# Reshaping a minibinder against a methyltransferase domain

The target is a methyltransferase type 11 domain-containing protein: MLAKIFISIVRLSPGFQKAMWKWWYQRLAHRGNGTGWSFMNYGYTPLNDTSQIELKKEDESNRLFIQLYHYVATQTPIRGKHTLEIGSGRGGGASFLARYHNPSHMTGLDYSTKAVKLSINLHKEVHNLQFVKGDAESLPFDDKSFDAVINVESSHCYGNMAAFVKEASRVLKPGGYLSWVDLRGEEMISDTESAFNIPELNCIYEETITPQVLQALNDIHERKMEMIDLHVPKFLQPAFRDFSGVRNSKIYNAFKDGSAVYLAKGYQKISN

The starting binder has 69 residues: GRRSRLSFRQRFLVESLLESAEELLDNNDDFDDDTIGSLLFLLQMIVMLMDDDPSSDPVFFLFEFFFRR

Computed backbone of the complex, before any changes:
């Protein structure tokens, strides 16, 4: 109760927010080493007899997170295709796809100017890859520009899922593919399905991958706990555990008891 | 029409941040500078999560702040 009243006061003072951020940045700058997580997804571990993708040595530490992108790209192959990732974050996923799946060109789009600048710098040696600032709900691309659109663990943050789906469909060429993975609370599944239900898109695959995501969370648990213990101030550690999905965190338990699900869906734009 | 919206993952993060703030309040009789600073930082994180300004993505903000280097 007291925290909610205080939040209301803080929200009315934009200058206060900036001052607090500057104050904390100075205090916390000595703690972070700035490495470890170039990917922000929960990961994916196959549960069947699926051969493991061969990764270069420098990519091995990101294997679990890469495997989610690999799953997406094997459902709707992108070799030789002009491909867009909406919600590219730090660019690690788009970089993996560009280097391993050989699209003709890979574009990563993110709303955050800081994320785009970081992605450009981190991945400047990947020559078939570019990054663009843009809004998933109003894409800065012409109609029918891409053969494939990929969206990984990003749309749960969008304010208008229907606008995102309409824009993803608009920028796809006829016959092009949309491949999507994300988490949802059980209560939001129907709304998500309604947003995808437009005449231009035919569903070509659908899978609940919660077990594979949960297995990845188990596989990386000790590493995430160690990273949090070492780098995160104590008062923030519970929030980072919940955000990262360590065992017995709120999100981990929600996946385990079914109140949250991790969904994978693929669509093909009609060929009219 | 802009509206504050919390995604499923952001809702759990806000709950956890609120619980941390309540724990700090319950466990401290006197609010020294570190406790006050910690409370204010937690509340700033919550406000950023509830702000529908896309340039303030709290997920990216957290990772840039703690893990960029």
């Amino acid at each position: 109760m007291l925290a909610k009243i205080f939040i209301s006061i803080v929200r009315l003072s934009p200058g206060f927010q900036k001052a607090m951020w500057k104050w904390w940045y100075q205090r916390l700058a000595h703690r972070g080493n700035g490495t470890g997580w170039s990917f922000m997804n929960y990961g994916y571990t196959p549960l069947n007899d699926t051969s493991q993708i061969e990764l270069k040595k420098e990519d091995e530490s990101n294997r679990l997170f890469i495997q989610l992108y690999h799953y997406v790209a094997t459902q709707t192959p992108i070799r030789g295709k002009h491909t867009l990732e909406i919600g590219s974050g730090r660019g690690g996923g788009a970089s993996f796809l560009a280097r391993y799946h050989n699209p003709s060109h890979m574009t990563g789009l993110d709303y955050s100017t800081k994320a785009v600048k970081l992605s450009i710098n981190l991945h400047k040696e990947v020559h078939n890859l570019q990054f663009v600032k843009g809004d998933a709900e109003s894409l800065p691309f012409d109609d029918k520009s891409f053969d494939a659109v990929i969206n990984v663990e990003s749309s749960h943050c969008y304010g208008n899922m229907a606008a995102f789906v309409k824009e993803a469909s608009r920028v796809l060429k006829p016959g092009g593919y949309l491949s999507w993975v994300d988490l949802r609370g059980e209560e939001m599944i129907s709304d998500t399905e309604s947003a995808f239900n437009i005449p231009e898109l035919n569903c070509i695959y659908e899978e609940t991958i919660t077990p594979q995501v949960l297995q990845a969370l188990n596989d990386i648990h000790e590493r995430k706990m160690e990273m949090i213990d070492l780098h995160v101030p104590k008062f923030l550690q519970p929030a980072f555990r919940d955000f990262s999905g360590v065992r017995n965190s709120k999100i981990y338990n929600a996946f385990k008891d079914g109140s949250a699900v991790y969904l994978a869906k693929g669509y093909q734009k009609i060929s009219n | 029409g802009r509206r504050s919206r919390l995604s499923f993952r952001q809702r759990f993060l806000v709950e956890s941040l609120l619980e941390s703030a309540e724990e700090l309040l319950d466990n401290n009789d006197d609010f020294d500078d570190d406790t006050i600073g910690s409370l204010l930082f937690l509340l700033q994180m919550i406000v950023m999560l509830m702000d529908d300004d896309p340039s303030s993505d709290p997920v990216f903000f957290l990772f840039e702040f703690f893990f960029r280097r």

The site is largely helical. It includes the target's aromatic Trp21, Tyr25, Phe235 and Phe243, loop residues such as Trp37 and Met40, and scattered charges. Every structure and binding outcome here comes from computation, and none from measurement.

## 1. Position 36

Q: What does I36V, in the binder's second helix, do?

A: Predicted affinity is essentially unchanged, so the starting design stays. Valine is one carbon shorter than isoleucine, and neither version can be placed reliably on the target.

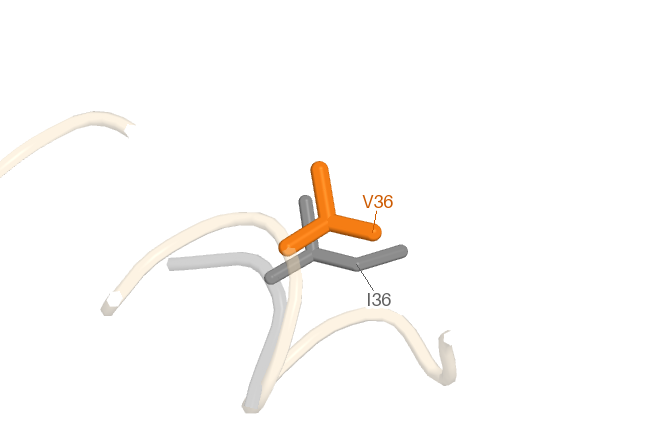
I36V is shown with the old side chain gray and the new one orange; target residues, blue elsewhere, are too distant to draw. Throughout, dashed lines are the polar contacts of just the one model drawn; only those that persist from model to model count as bonds in the text.

## 2. Positions 38 and 65

Q: How do S38K in the second helix and F65M in the third fare together?

A: Predicted affinity rises, making this the best design so far. The binder now takes a defined position, with Lys38 against the target's Phe235 and Met65 against its Tyr25 and Leu28. Long, flexible side chains may adapt well to these nonpolar surfaces, though neither substitution is tested alone.

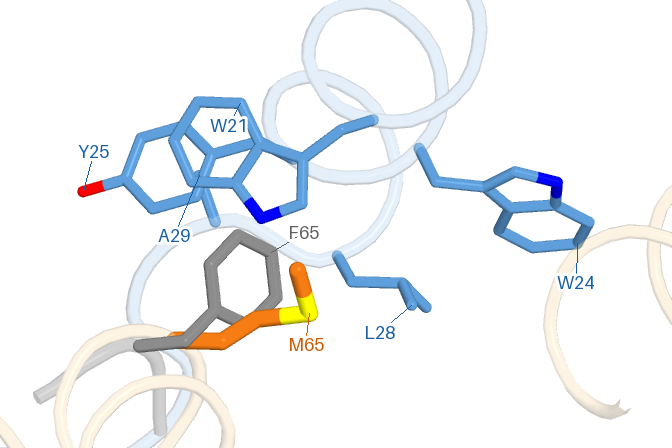
F65M appears with the target's Trp21, Tyr25 and Leu28.

## 3. Positions 10, 25 and 67

Q: What follows from Q10L and L25M in the first helix, plus F67L in the tail?

A: Predicted affinity holds level, and none is kept. Position 10 still only grazes the target's Cys157, while Met25 reaches its Ala3 as well as Leu2. Leu67 preserves phenylalanine's contacts with the target's Thr35, Trp37 and Phe240, suggesting that this arrangement needs no ring there.

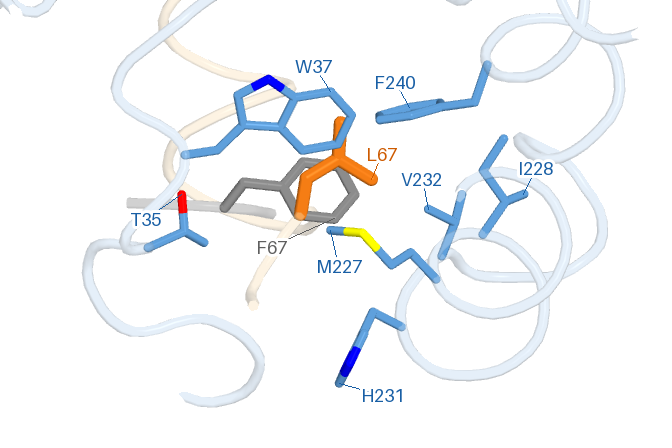
F67L is drawn with the target's Thr35, Trp37 and Phe240.

## 4. Positions 19 and 65

Q: What if E19M, in the first helix, accompanies the reversal M65F?

A: The pair is computed to be unfavorable and is dropped. Previously, Glu19 formed a salt bridge with the target's Lys250, and Met65 lay against its Tyr25 and Leu28. Now the binder's placement is uncertain. The lost charge, the rigid ring or both could be responsible.

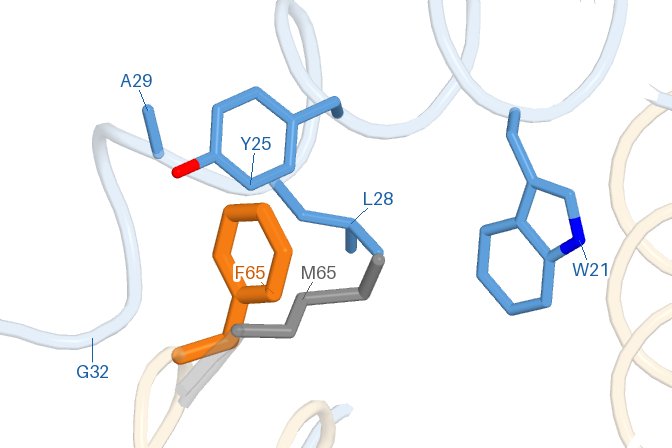
M65F is shown with the target's Tyr25, Leu28 and Ala29.

## 5. Position 16

Q: How does the first helix take S16E?

A: The substitution is neutral in silico, and Ser16 stays. Serine hydrogen-bonds to the target's Asp242. Glutamate gains a salt bridge to the target's Lys250 but brings negative charge near Asp242, so attraction and repulsion may cancel.

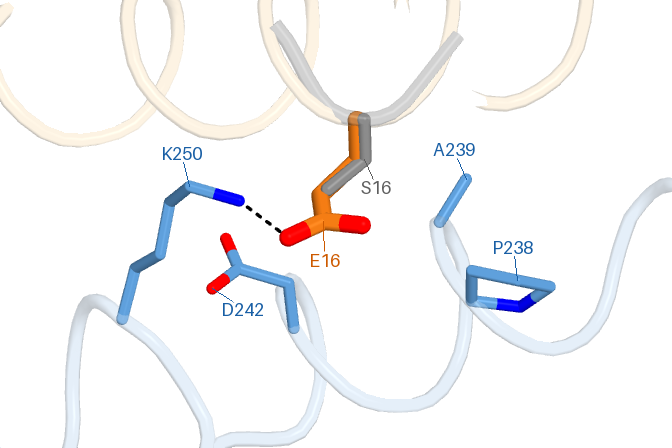
S16E appears with the target's Ala239, Asp242 and Lys250.

## 6. Position 38

Q: What happens with K38W in the second helix?

A: Predicted affinity falls sharply, so lysine remains. Lys38 rests on the target's Phe235, whereas the tryptophan variant finds no dependable placement. An aromatic neighbor might seem to invite another ring, but tryptophan may be too bulky and rigid for this spot.

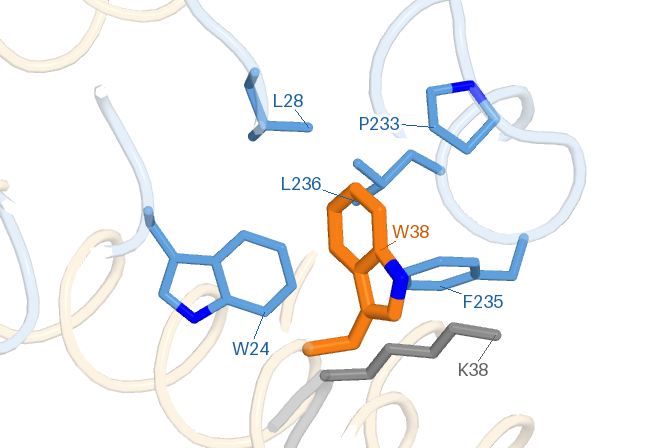
K38W is drawn with the target's Trp24, Phe235 and Leu236.

## 7. Positions 20, 63 and 67

Q: What comes of S20N in the first helix, F63H in the third and F67I in the tail?

A: The trio is predicted to destabilize the complex greatly and is discarded. No reliable arrangement remains. Ser20 had only brushed the target, but Phe63 lay against its Trp37, Met40 and Phe243, and Phe67 against its Trp37 and Phe240. Polar histidine in a nonpolar patch is a plausible cause, although the effects cannot be separated.

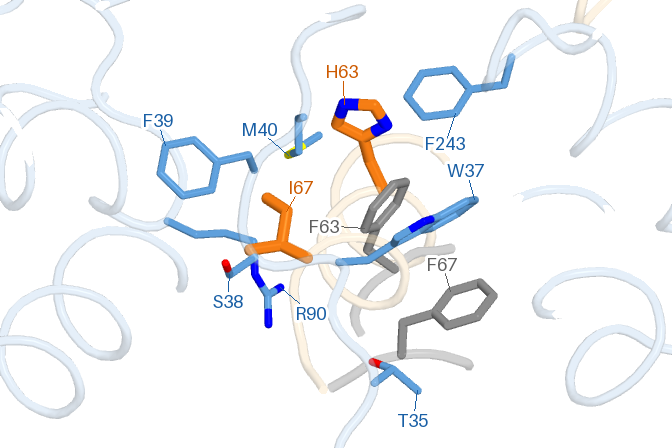
F67I and F63H are overlaid on the earlier design's pose, with the target's Trp37, Met40 and Phe243.

## 8. Position 47

Q: What does adding a charge to the second helix with V47E do?

A: Predicted affinity barely moves, and Val47 stays. Valine touches the target's Ile7, Val10 and Arg11, while glutamate forms a salt bridge with that arginine. The charge pair seems to be an even trade for the lost packing.

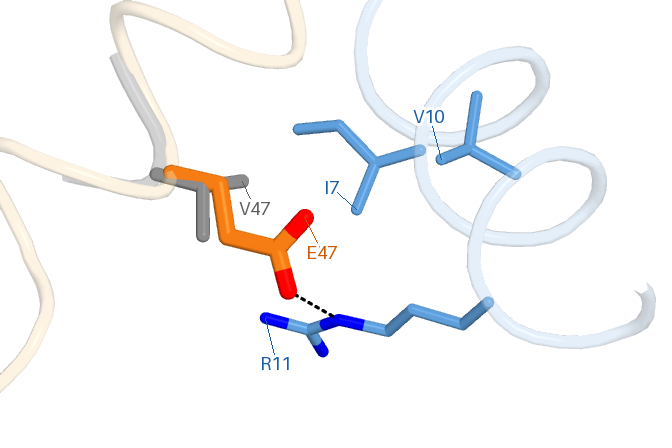
V47E appears with the target's Ile7, Val10 and Arg11.

## 9. Position 42

Q: How does L42V, in the same helix, compare?

A: It performs about equally in silico and is not adopted. Both side chains meet the target's Phe235, so a smaller nonpolar group apparently suffices.

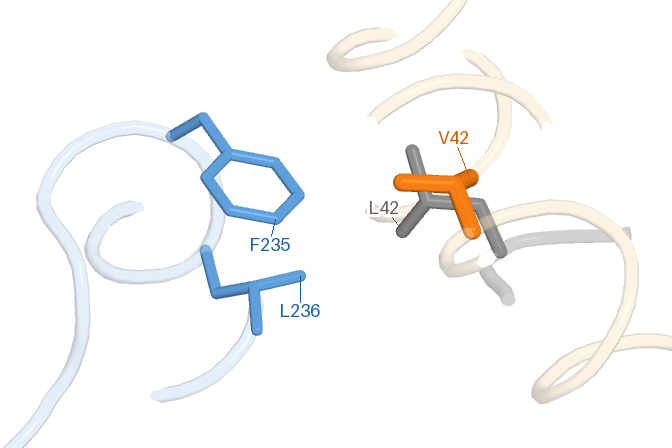
L42V is shown with the target's Phe235 and Leu236.

## 10. Position 61

Q: What results from F61D in the third helix?

A: It is computed to be favorable and joins the best design so far. Phe61 lay against the target's Trp21, while Asp61 merely skims its Tyr25. The binder shifts, losing some contacts, but its Phe41 now reaches Trp21 and its Ser20 hydrogen-bonds to the backbone of the target's Phe235. The benefit probably comes from this reseating more than from aspartate's own contacts.

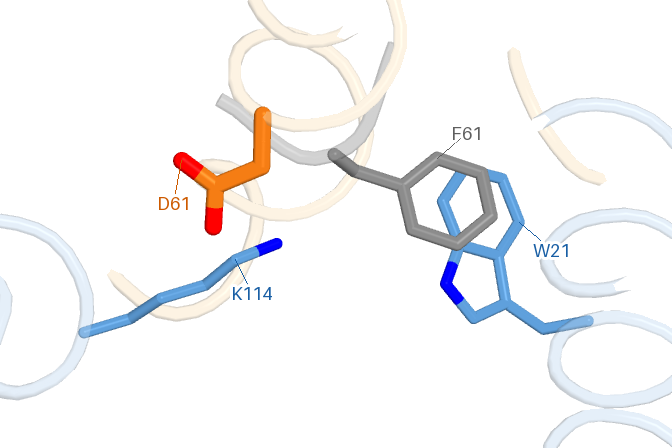
F61D is drawn with the target's Trp21 and Lys114.

## 11. Position 69

Q: What does R69Q do at the tip of the tail?

A: Predicted affinity is much the same, and arginine stays. Either residue only brushes the target near Trp37, so the charge appears to matter little here.

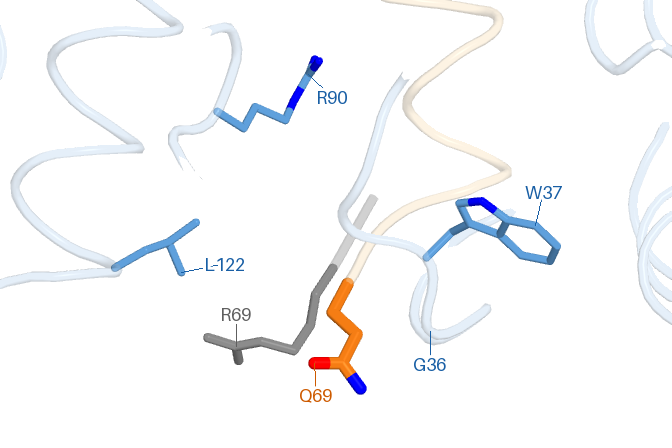
R69Q appears with the target's Gly36, Trp37 and Arg90.

## 12. Positions 48 and 67

Q: How do M48I in the second helix and F67K in the tail fare?

A: The variant underperforms in silico and is set aside. Position 48 keeps its contact with the target's Trp21. In the shifted binder, Phe67 meets the target's Ile228, Phe240, Phe243 and Ser244, with a backbone hydrogen bond to its Ser38. Lys67 exchanges all this for contact with the target's Met40, plausibly sacrificing packing without finding a partner for its charge.

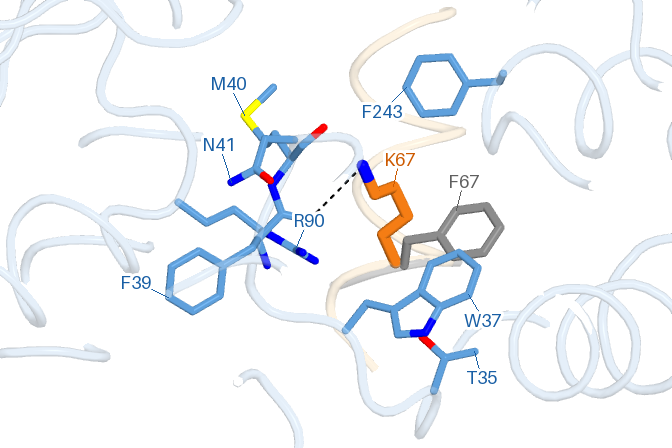
F67K is shown with the target's Trp37, Met40 and Phe243.

## 13. Positions 64, 67 and 68

Q: What about E64Y in the third helix, with F67K and R68S in the tail?

A: Predicted affinity is higher, and all three carry forward. The binder shifts again. Lys67 now forms a salt bridge with the target's Glu153 and a hydrogen bond to its Met40 backbone. Ser68 bonds to the backbone of the target's Asn41, replacing an arginine that sat near the like-charged target residue Arg90. Tyr64, like the glutamate before it, touches the target's Met40 and Phe243.

No single substitution can take the credit, but comparison with step 12 suggests that lysine suits position 67 when its surroundings let it reach an acid.

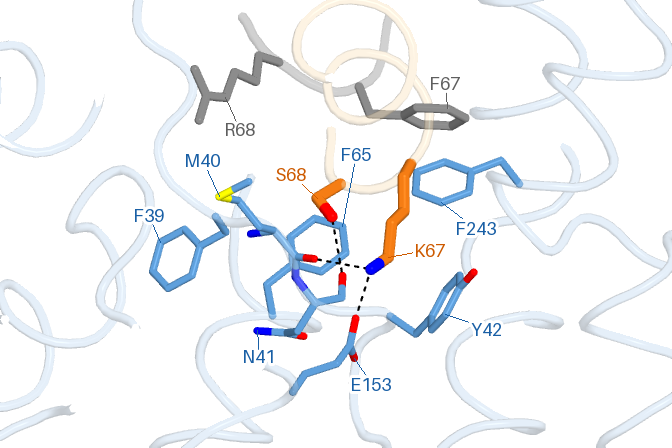
F67K and R68S appear with the old binder overlaid on the new pose, beside the target's Met40, Asn41 and Glu153.

## 14. Position 58

Q: What is the effect of P58E in the third helix?

A: It is predicted to stabilize the complex and is kept. Proline lay against the target's Trp21 and Tyr25. Glutamate still touches Trp21 and adds a hydrogen bond, presumably to the ring NH. The binder's Gln44 also gains a bond to the backbone of the target's Gln17, so these polar links may outweigh packing lost elsewhere.

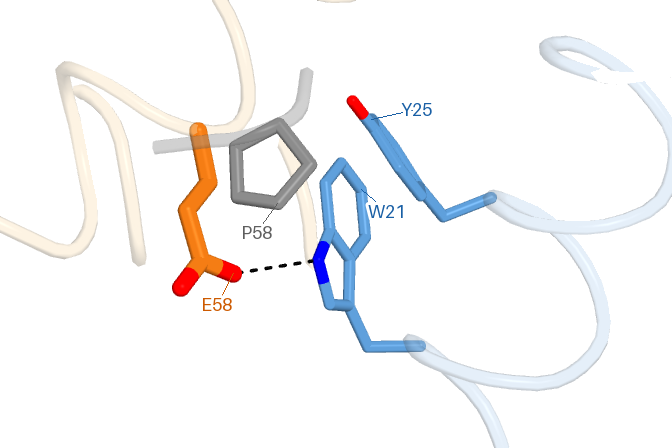
P58E is drawn with the target's Trp21 and Tyr25.

## 15. Positions 7, 39 and 57

Q: What do S7T in the opening loop, L39V in the second helix and D57S in the third do?

A: They leave predicted affinity about level and are not retained. Thr7 touches the target's Cys157 more lightly than serine does, Val39 picks up its Phe6, and position 57 makes no lasting contact either way. These small changes may offset one another.

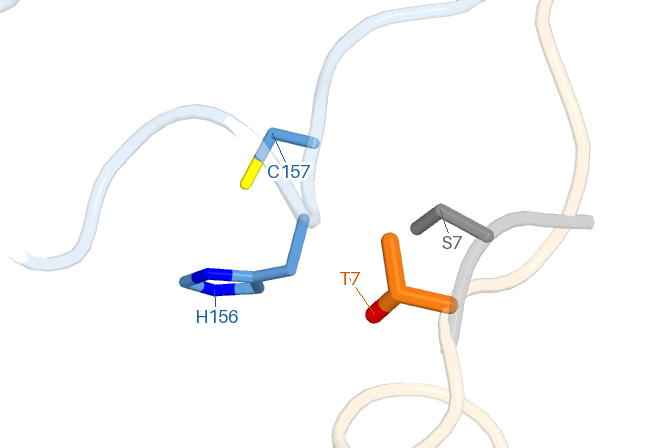
S7T appears with the target's His156 and Cys157.

## 16. Position 9

Q: How does the first helix take R9G?

A: Predicted affinity is far lower, so Arg9 remains. Arginine rests on the target's Cys157, whereas glycine only grazes its Phe243. Farther away, the binder's Leu40 loses the target's Met20, and Gln44 loses its hydrogen bond to Gln17. Glycine's flexibility may loosen the helix and disturb the wider interface.

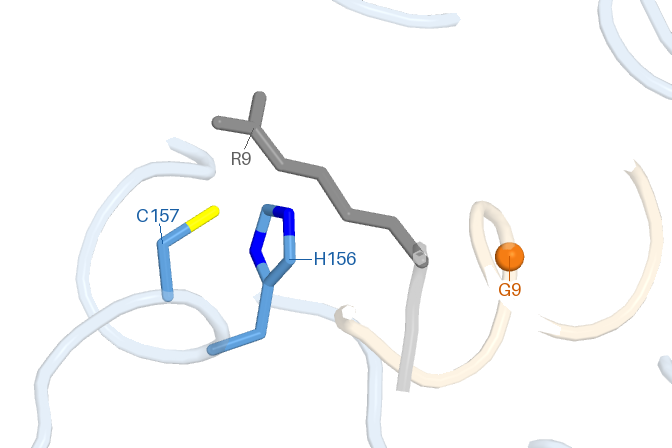
R9G is shown with the target's His156 and Cys157.

## 17. Position 59

Q: What does V59I do in the third helix?

A: The computed outcome is a tie, and valine stays. Both residues lie against the target's Trp21, where the extra carbon seems to add little.

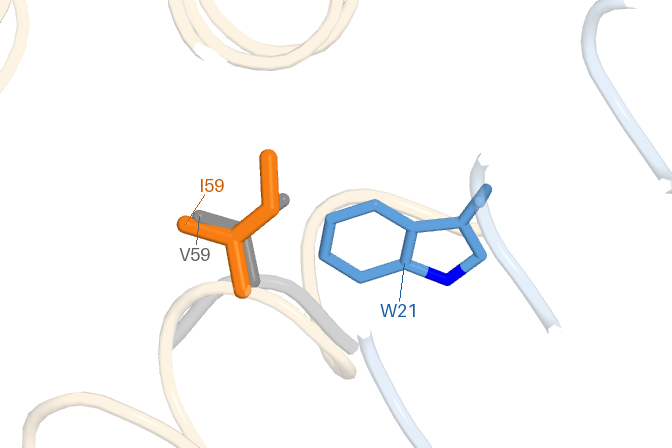
V59I is drawn with the target's Trp21.

## What the predictions favor

The best design overall comes from step 14 and far outperforms the start in silico, with a confidently modelled interface. It carries S38K, P58E, F61D, E64Y, F65M, F67K and R68S.

Its sequence is: GRRSRLSFRQRFLVESLLESAEELLDNNDDFDDDTIGKLLFLLQMIVMLMDDDPSSDEVFDLFYMFKSR

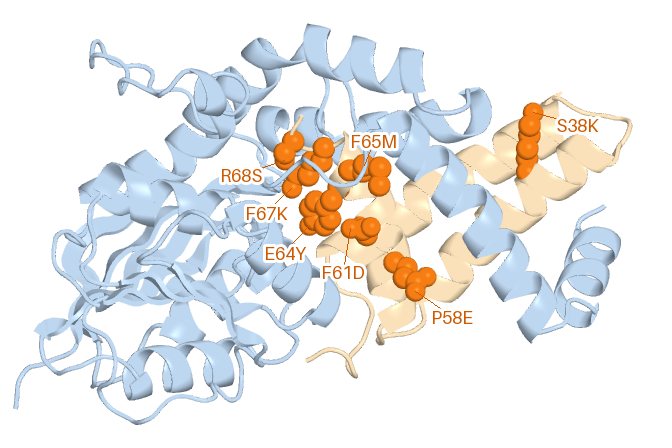
The final complex shows the target in pale blue and the binder in pale orange, with side chains that differ from the start as orange spheres.

The predictions favor a nonpolar center. The binder's Phe41, Met45, Met48, Val59 and Leu62 gather around the target's Trp21, while its Phe60, Phe63, Tyr64 and Phe66 cover the target's Phe240 and Phe243 patch. Flexible lysine and methionine suit binder positions 38 and 65.

Around that center, they favor polar side chains with partners. Binder Glu58 pairs with target Trp21, Lys67 with target Glu153, Glu19 with target Lys250, and Asp61, in the final arrangement, with target Arg90 and Lys114. A small, neutral residue at binder position 68 fits against the target's loop backbone.

In the binder, the predictions argue against tryptophan at 38, glycine at 9 and phenylalanine at 61. Less certainly, since those substitutions come in groups, they also disfavor histidine at 63, phenylalanine at 65 and a lysine at 67 that has no acid within reach.